The binder in this study covers a patch of Hcp, the tube protein of the bacterial type VI secretion system, where several strands meet a long loop and the C-terminal tail. The surface mixes hydrophobic side chains with polar groups and exposed backbone. All structures and binding effects here are inferred by computation, and none has been observed experimentally.

Target sequence: MAVPAHLWLYDASGALICGGSEVVGREGSIEVQSFGHGLSVPYDGNTGKLTATRVHNLMNIEKEFDKSSPYLYRAVATSEKLQRAIIRWYRINHAGMEEEFFQMILEDVRITGIHPNMQNFKHPEGLLSTPVESVGLIYNKITWKYLNGNIQYTDAWNSQMYV

Starting binder: GGERVERRLEEAERLVRKYYPEEPQVARLARELWRRLGSEFHREKILAYARQAGRYTPREFLLILLYIASDNPEAKRLVEEALAQ

Structure prediction before any mutation:
């Protein structure tokens, strides 16, 4: 059974940009309804050779309108730099309880765009959906952390990992 | 060596201009950053993202350039100026 991820955003001063979640233990977060990201190493299609070190994709999430929305619009409009974004991932354990198992920690974050969308409520899929905002994020540094055993790796967008 | 670097610069600039024809300043900025940052690492990153430029809006591409340039204050300032426009 899949559960939504939750996002905590911290402004330049380190203060939480409060989202609308009231889930116990996740208060003030933004519920993440969809997520896309990627890390890859490009190839030259003509030679088959690697053409750069890893390339980070922009990160994208979908969320419902909530009290964070006006702050995110301001962040885009003013190109505001946010201190940190933390995405926490949950799963159902053997006891049937939700447990956090994975984190993505982004540092030095900018919001690349915010795009609200609502399906036509007269169409079948519109009757079953709520309005969402698509939010893009870019970061200087990302940490992926698997909580059981504290297994983690950190990579920076512009860092040269090999010479 | 220099011919290969020059051909890659021309490719990166051409791709950015192709994808953002209404924003020619983005291609010019990518060219300027290619020269100003100077390292093979930065040049490879600019070209890799230029080859994927169709995935991004001009603003998203400028933000990518900002983070590629983040350890060079002069280059970072140039991108910040472009973002402010």
């Amino acid at each position: 059974m899949a559960v939504p991820a939750h996002l905590w955003l911290y402004d330049a001063s380190g203060a939480l940009i409060c989202g609308g979640s009231e889930v116990v233990g996740r208060e003030g977060s933004i519920e993440v309804q969809s997520f896309g990201h990627g890390l890859s190493v490009p190839y030259d299609g003509n030679t088959g050779k690697l053409t750069a070190t890893r390339v980070h994709n922009l990160m994208n999430i979908e969320k419902e309108f909530d009290k964070s929305s006006p702050y995110l619009y301001r962040a885009v409009a003013t190109s505001e730099k946010l201190q940190r974004a933390i995405i926490r991932w949950y799963r159902i354990n053997h006891a049937g309880m939700e447990e956090e198992f994975f984190q993505m920690i982004l540092e030095d974050v900018r919001i690349t765009g915010i795009h609200p969308n609502m399906q036509n409520f007269k169409h079948p899929e519109g009757l079953l959906s709520t309005p969402v905002e698509s939010v893009g994020l870019i970061y200087n540094k990302i940490t992926w952390k698997y909580l059981n055993g504290n297994i983690q790796y950190t990579d920076a967008w512009n860092s040269q990992m090999y010479v | 060596g220099g011919e290969r670097v020059e051909r890659r610069l021309e490719e990166a600039e051409r791709l950015v201009r192709k994808y953002y024809p209404e924003e020619p300043q983005v291609a010019r900025l990518a060219r300027e950053l290619w020269r100003r940052l100077g390292s093979e690492f930065h040049r490879e990153k600019i070209l890799a993202y230029a080859r994927q430029a169709g995935r991004y809006t001009p603003r998203e591409f400028l933000l990518i350039l900002l983070y590629i340039a983040s350890d060079n204050p002069e280059a970072k300032r140039l991108v910040e100026e472009a973002l402010a426009q």

The helical, 85-residue binder meets Hcp mainly through helices 3 and 4. Each round makes one substitution in the best design so far.

## Round 1: Arg59Val

What does Arg59Val do in helix 4? Predicted affinity falls sharply. Arginine hydrogen-bonds to the backbone of the target's Val76, Ile111 and Thr112. Valine has neither the reach nor the donor groups, which probably explains why the variant finds no reliable binding position.

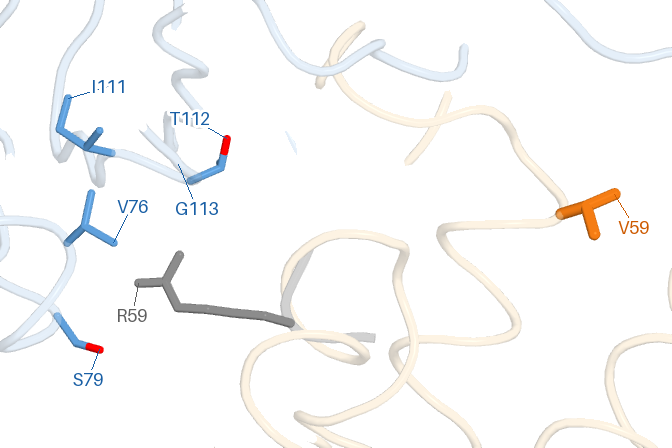
Arg59Val overlaid on the earlier pose near Val76, Ile111 and Thr112, with the old side chain gray, the new one orange and target residues blue. Dashes in these pictures mark polar contacts in a single prediction; the text follows the consensus of the predictions, so the two can differ.

## Round 2: Glu60Leu

How does Glu60Leu, next door, fare? The modelled interface deteriorates badly. Glutamate rests against the target's Leu58, so leucine might seem a natural partner, yet no convincing complex emerges.

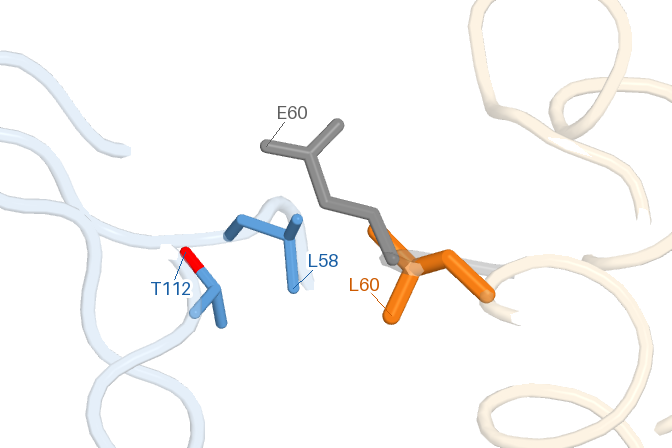
Glu60Leu overlaid on the earlier pose, with target Leu58 and Thr112.

## Round 3: Glu60Met

And the more flexible Glu60Met? It is strongly disfavored by the calculation, and the docking is again uncertain. Both replacements remove a negative charge, which may matter, but glutamate's contact with Leu58 does not explain the loss.

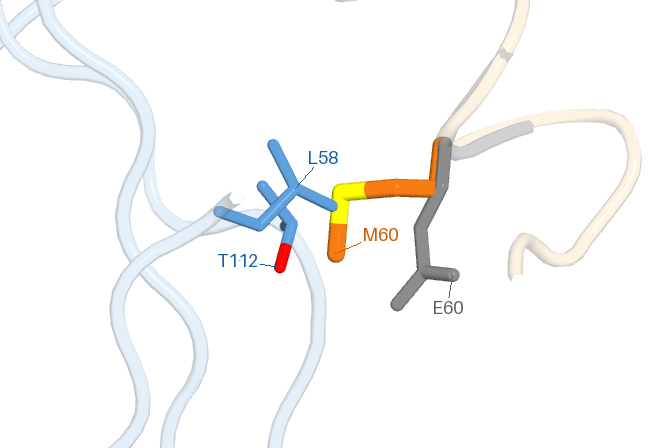
Glu60Met overlaid on the earlier pose, beside target Leu58 and Thr112.

## Round 4: Tyr67Phe

What comes of Tyr67Phe in helix 4? Predicted binding is reduced. Phenylalanine still packs against the target's Ile138, Tyr139, Asn140 and Trp157, but loses tyrosine's hydrogen bond to the Asp108 backbone and its packing with Asp108 and Arg110. The binder's Leu66 also leaves Arg110. The hydroxyl appears to secure this edge of the interface.

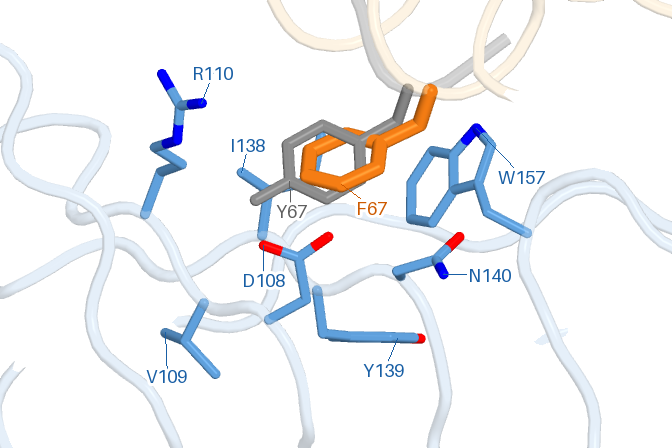
Tyr67Phe among target Asp108, Arg110, Ile138, Tyr139, Asn140 and Trp157.

## Round 5: Tyr49Met

How does helix 3 respond to Tyr49Met? The variant is predicted to bind far more weakly and has no dependable pose. Tyrosine packs against the target's Val55 and Trp157 while hydrogen-bonding to the His56 backbone. Methionine lacks both ring and hydroxyl, and either loss could be responsible.

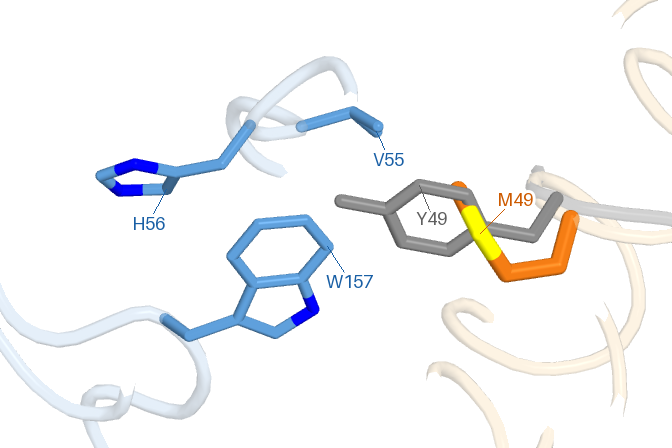
Tyr49Met with target Val55, His56 and Trp157.

## Round 6: Leu63Trp

What is the effect of Leu63Trp in helix 4? Predicted affinity falls steeply. Leucine sits against the target's Thr112 and Ile138, whereas the tryptophan variant cannot be placed with confidence. The bulky ring system is probably too much for this space.

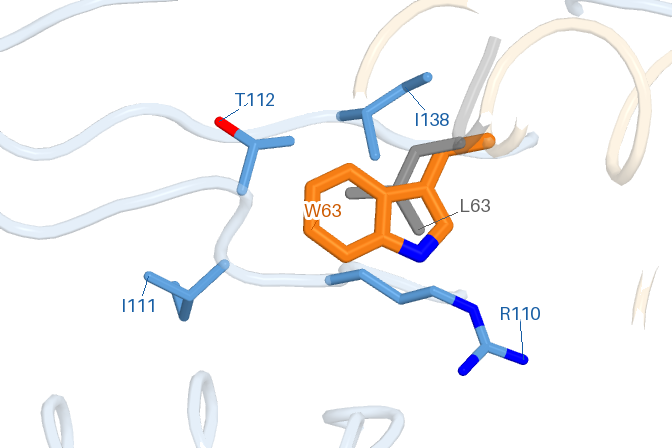
Leu63Trp near target Thr112 and Ile138.

## Round 7: Tyr56Trp

What about Tyr56Trp, in the loop between helices 3 and 4? Predicted binding is essentially unchanged. Either ring packs against the target's Leu58, suggesting some latitude in size. Meanwhile, the binder's Lys45 trades its hydrogen bond with Thr53 for one with the Trp157 backbone. The starting design stays in place.

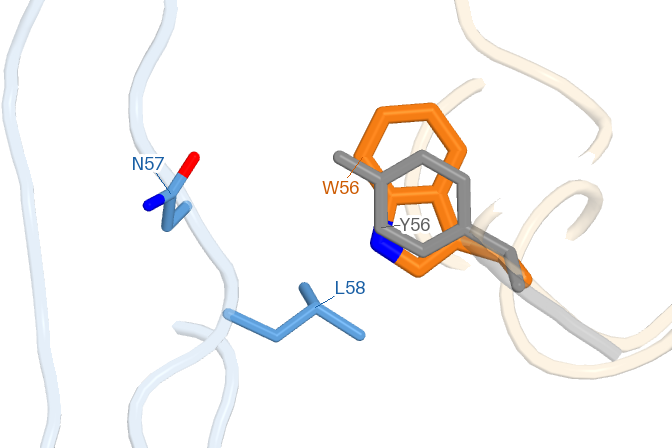
Tyr56Trp beside target Asn57 and Leu58.

## Round 8: Phe41His

How does Phe41His in helix 3 turn out? The modelled interface improves. Phenylalanine lies against Asn158, Ser159 and Gln160 in the target's tail, while histidine packs only against Gln160. Reduced contact does not explain the gain, though a smaller, polar ring may suit these polar neighbours better. His41 is carried forward.

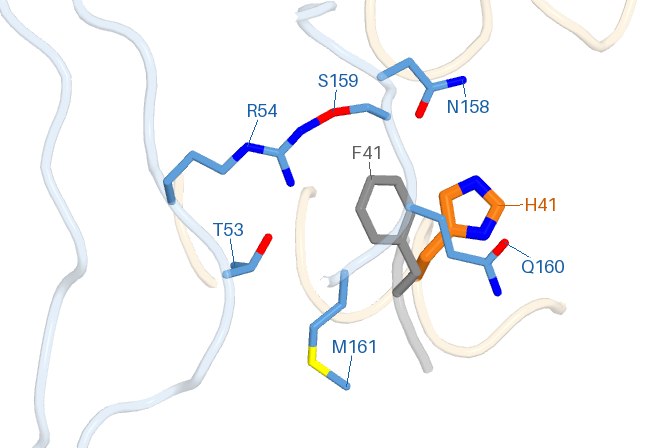
Phe41His alongside target Asn158, Ser159 and Gln160.

## Round 9: Glu80Pro

What happens with Glu80Pro in helix 5? Predicted binding is reduced. In the best design so far, glutamate forms a salt bridge with the target's Arg110, while proline makes no lasting contact. The lost charge pair is a likely cause, and proline may also distort the helix.

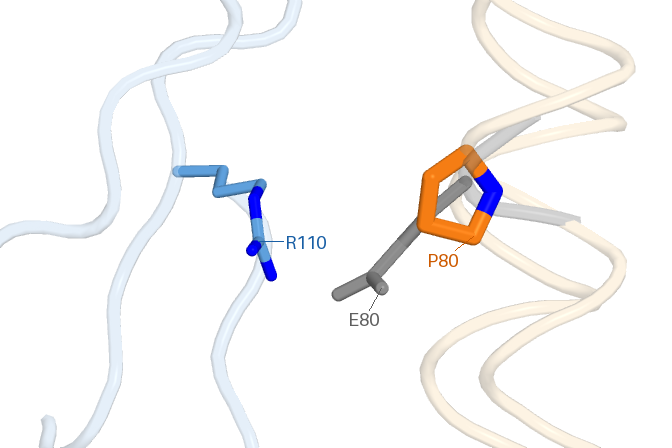
Glu80Pro opposite target Arg110.

## Round 10: Asp71Tyr

Where does Asp71Tyr, in the loop after helix 4, lead? The calculation strongly disfavors it and yields no trustworthy pose. Aspartate hydrogen-bonds to the target's Asn158, and a large aromatic side chain probably cannot reproduce that short polar link.

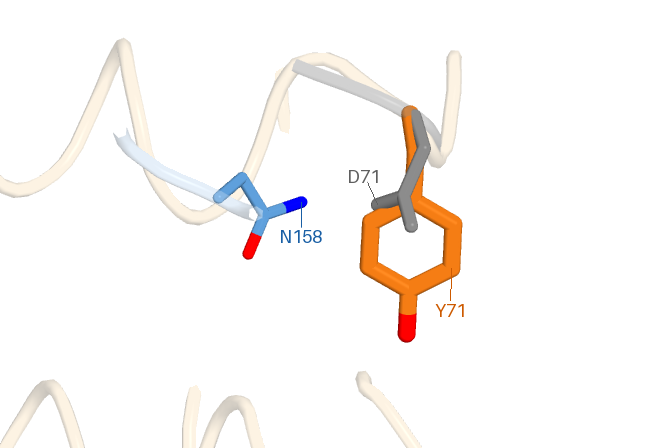
Asp71Tyr overlaid on the earlier pose, near target Asn158.

## Round 11: Lys45Ala

What does Lys45Ala do in helix 3? Predicted affinity falls a long way, and the binder's placement becomes uncertain. Lysine sits near the like charge of the target's Arg54, but also hydrogen-bonds to that residue's backbone and to Thr53. Those bonds, which alanine cannot make, seem to outweigh any repulsion.

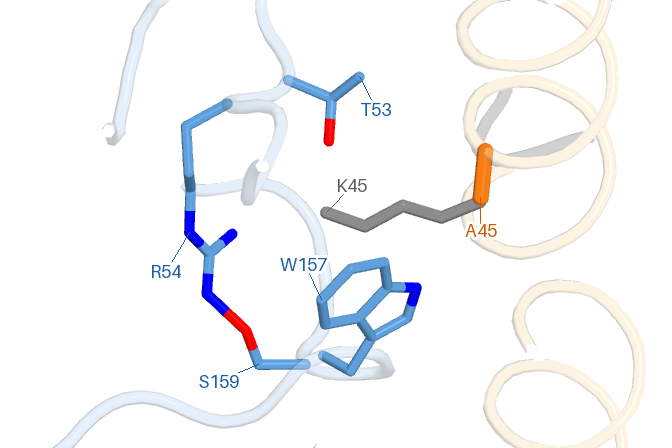
Lys45Ala overlaid on the earlier pose, with target Thr53, Arg54 and Trp157.

## Round 12: Ile64Phe

How does Ile64Phe fare in helix 4? The modelled interface deteriorates markedly. Isoleucine packs against the target's Trp157, and phenylalanine extends that contact to Leu58 and Ile138. Touching more of the target need not mean fitting better, and the ring may crowd the site.

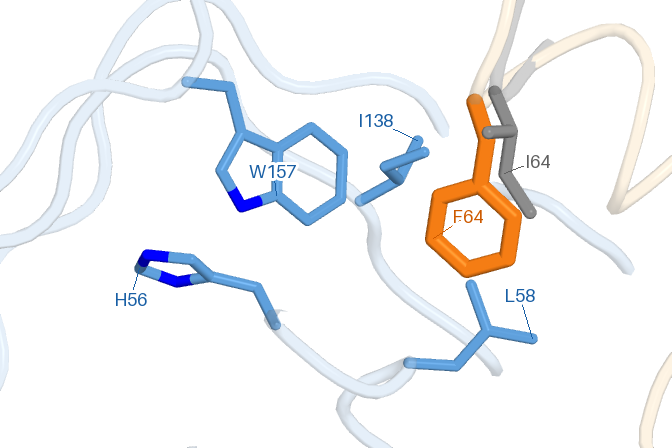
Ile64Phe among target Leu58, Ile138 and Trp157.

## Round 13: Tyr49Phe

Back in helix 3, what of Tyr49Phe? It is predicted to bind much more weakly. The ring still meets the target's Val55 and Trp157, but the hydrogen bond to the His56 backbone disappears. The binder's Lys45, Glu60 and Tyr67 also lose contacts with Arg54, Leu58 and Asp108, respectively. Together with the methionine result, this suggests that the hydroxyl helps position the whole binder.

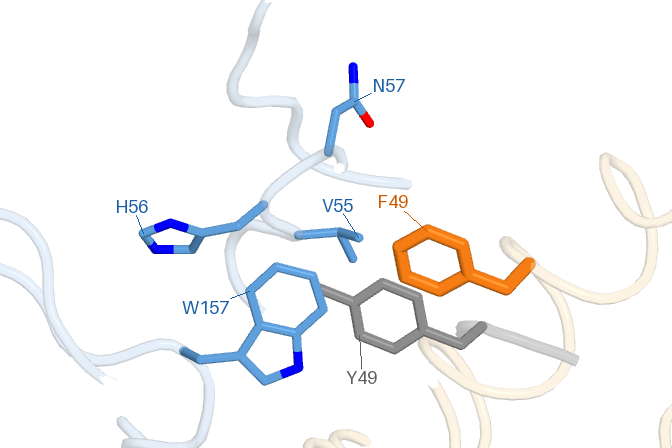
Tyr49Phe beside target Val55, His56 and Trp157.

## Round 14: Glu60Asn

What does Glu60Asn bring to helix 4? Predicted binding is greatly reduced. Asparagine packs against the target's Leu58 just as glutamate does, so the contacts offer no explanation. Polarity alone seems insufficient, and the negative charge missing from all three replacements remains a plausible factor.

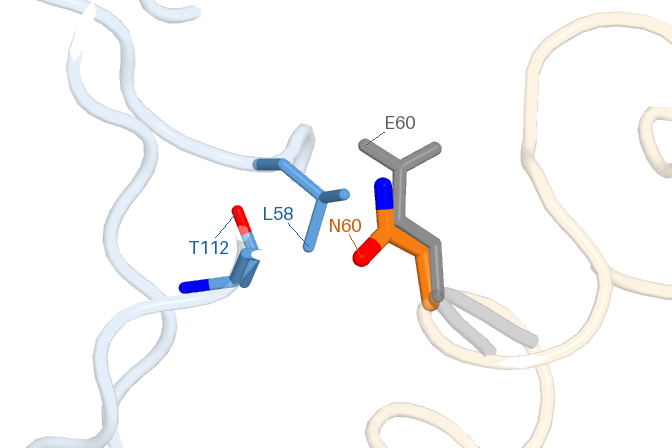
Glu60Asn with target Leu58 and Thr112.

## Round 15: Gln52Val

How does Gln52Val affect helix 3? Predicted affinity falls sharply. Both side chains only graze the target's Val55, but contacts shift elsewhere. The binder's Lys45 moves from the Arg54 backbone to Trp157, and its Tyr56 gains a hydrogen bond to the His56 backbone. Across the interface, Arg110 loses its backbone hydrogen bond with Tyr67 and its salt bridge with Glu80. Valine suits helices less well than glutamine, so the effect may be indirect.

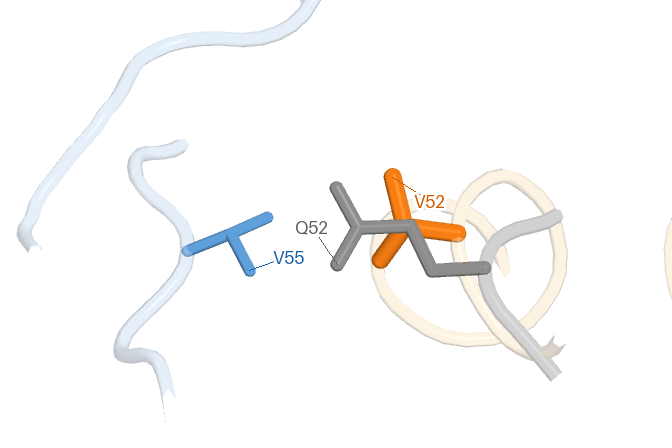
Gln52Val near target Val55.

## Round 16: Arg59Pro

What follows from Arg59Pro in helix 4? The modelled interface deteriorates severely, leaving no credible pose. In the best design so far, arginine hydrogen-bonds to the target's Ser79 and the Val76 backbone. Proline, like valine, can do neither, which points to a need for a long hydrogen-bond donor.

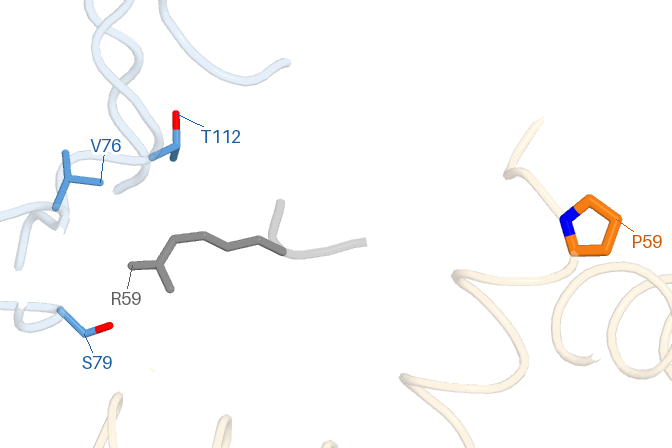
Arg59Pro overlaid on the earlier pose, with target Val76, Ser79 and Thr112.

## Round 17: Lys76Glu

What does the charge reversal Lys76Glu do in helix 5? Predicted affinity rises. The binder's lysine lies close to the target's Lys81, whereas glutamate makes no persistent contact, so relief from repulsion is the likely benefit. The binder's Ser70 also regains a hydrogen bond to Asn158. Glu76 is kept.

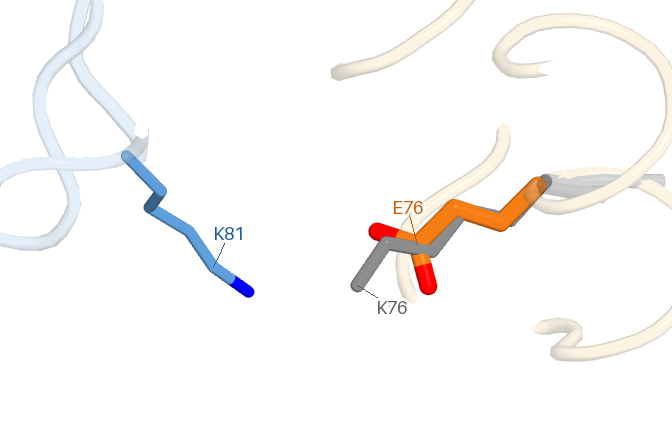
Lys76Glu near target Lys81.

## What Hcp wants from a binder

The best design overall combines Phe41His and Lys76Glu. Its modelled interface is confident, and its predicted binding is much improved over the start.

Final binder: GGERVERRLEEAERLVRKYYPEEPQVARLARELWRRLGSEHHREKILAYARQAGRYTPREFLLILLYIASDNPEAERLVEEALAQ

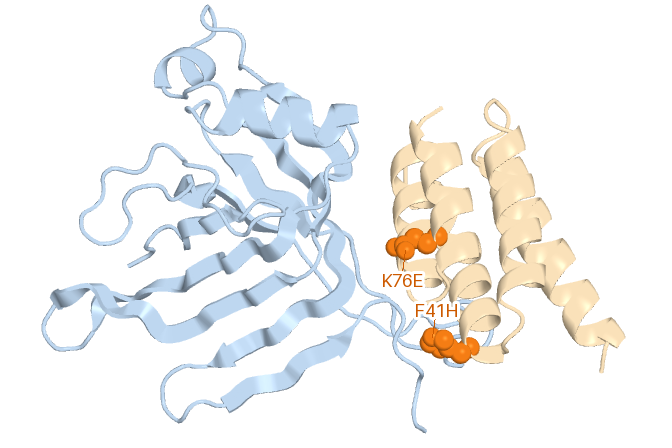
The final complex, with Hcp pale blue, the binder pale orange, and the side chains changed by Phe41His and Lys76Glu as orange spheres.

The predictions favor side chains that hydrogen-bond to Hcp's exposed backbone. The binder's Tyr49 and Tyr67 need their hydroxyls, which reach His56 and Asp108 while the rings pack around Trp157. Long donors suit positions 59 and 45: in the final model, Arg59 reaches the target's Val76 and Ser79, and Lys45 reaches the Trp157 backbone.

For the hydrophobic patch formed by the target's Leu58, Ile138 and Trp157, the calculation prefers the binder's moderately sized Leu63 and Ile64, with either tyrosine or tryptophan at 56. Beside the polar tail it favors His41, which in the final model hydrogen-bonds to the Asn158 backbone, along with Asp71. Glutamate is preferred at 80, facing the target's Arg110, and at 76, near its Lys81. Glu60 and Gln52 are also worth keeping, though their roles are less clear.

The changes to avoid, according to the predictions, are aromatic bulk at 63, 64 or 71, loss of the hydrogen-bonding groups at 45, 49, 59 or 67, an uncharged residue at 60, valine at 52, proline at 80, and a positive charge at 76.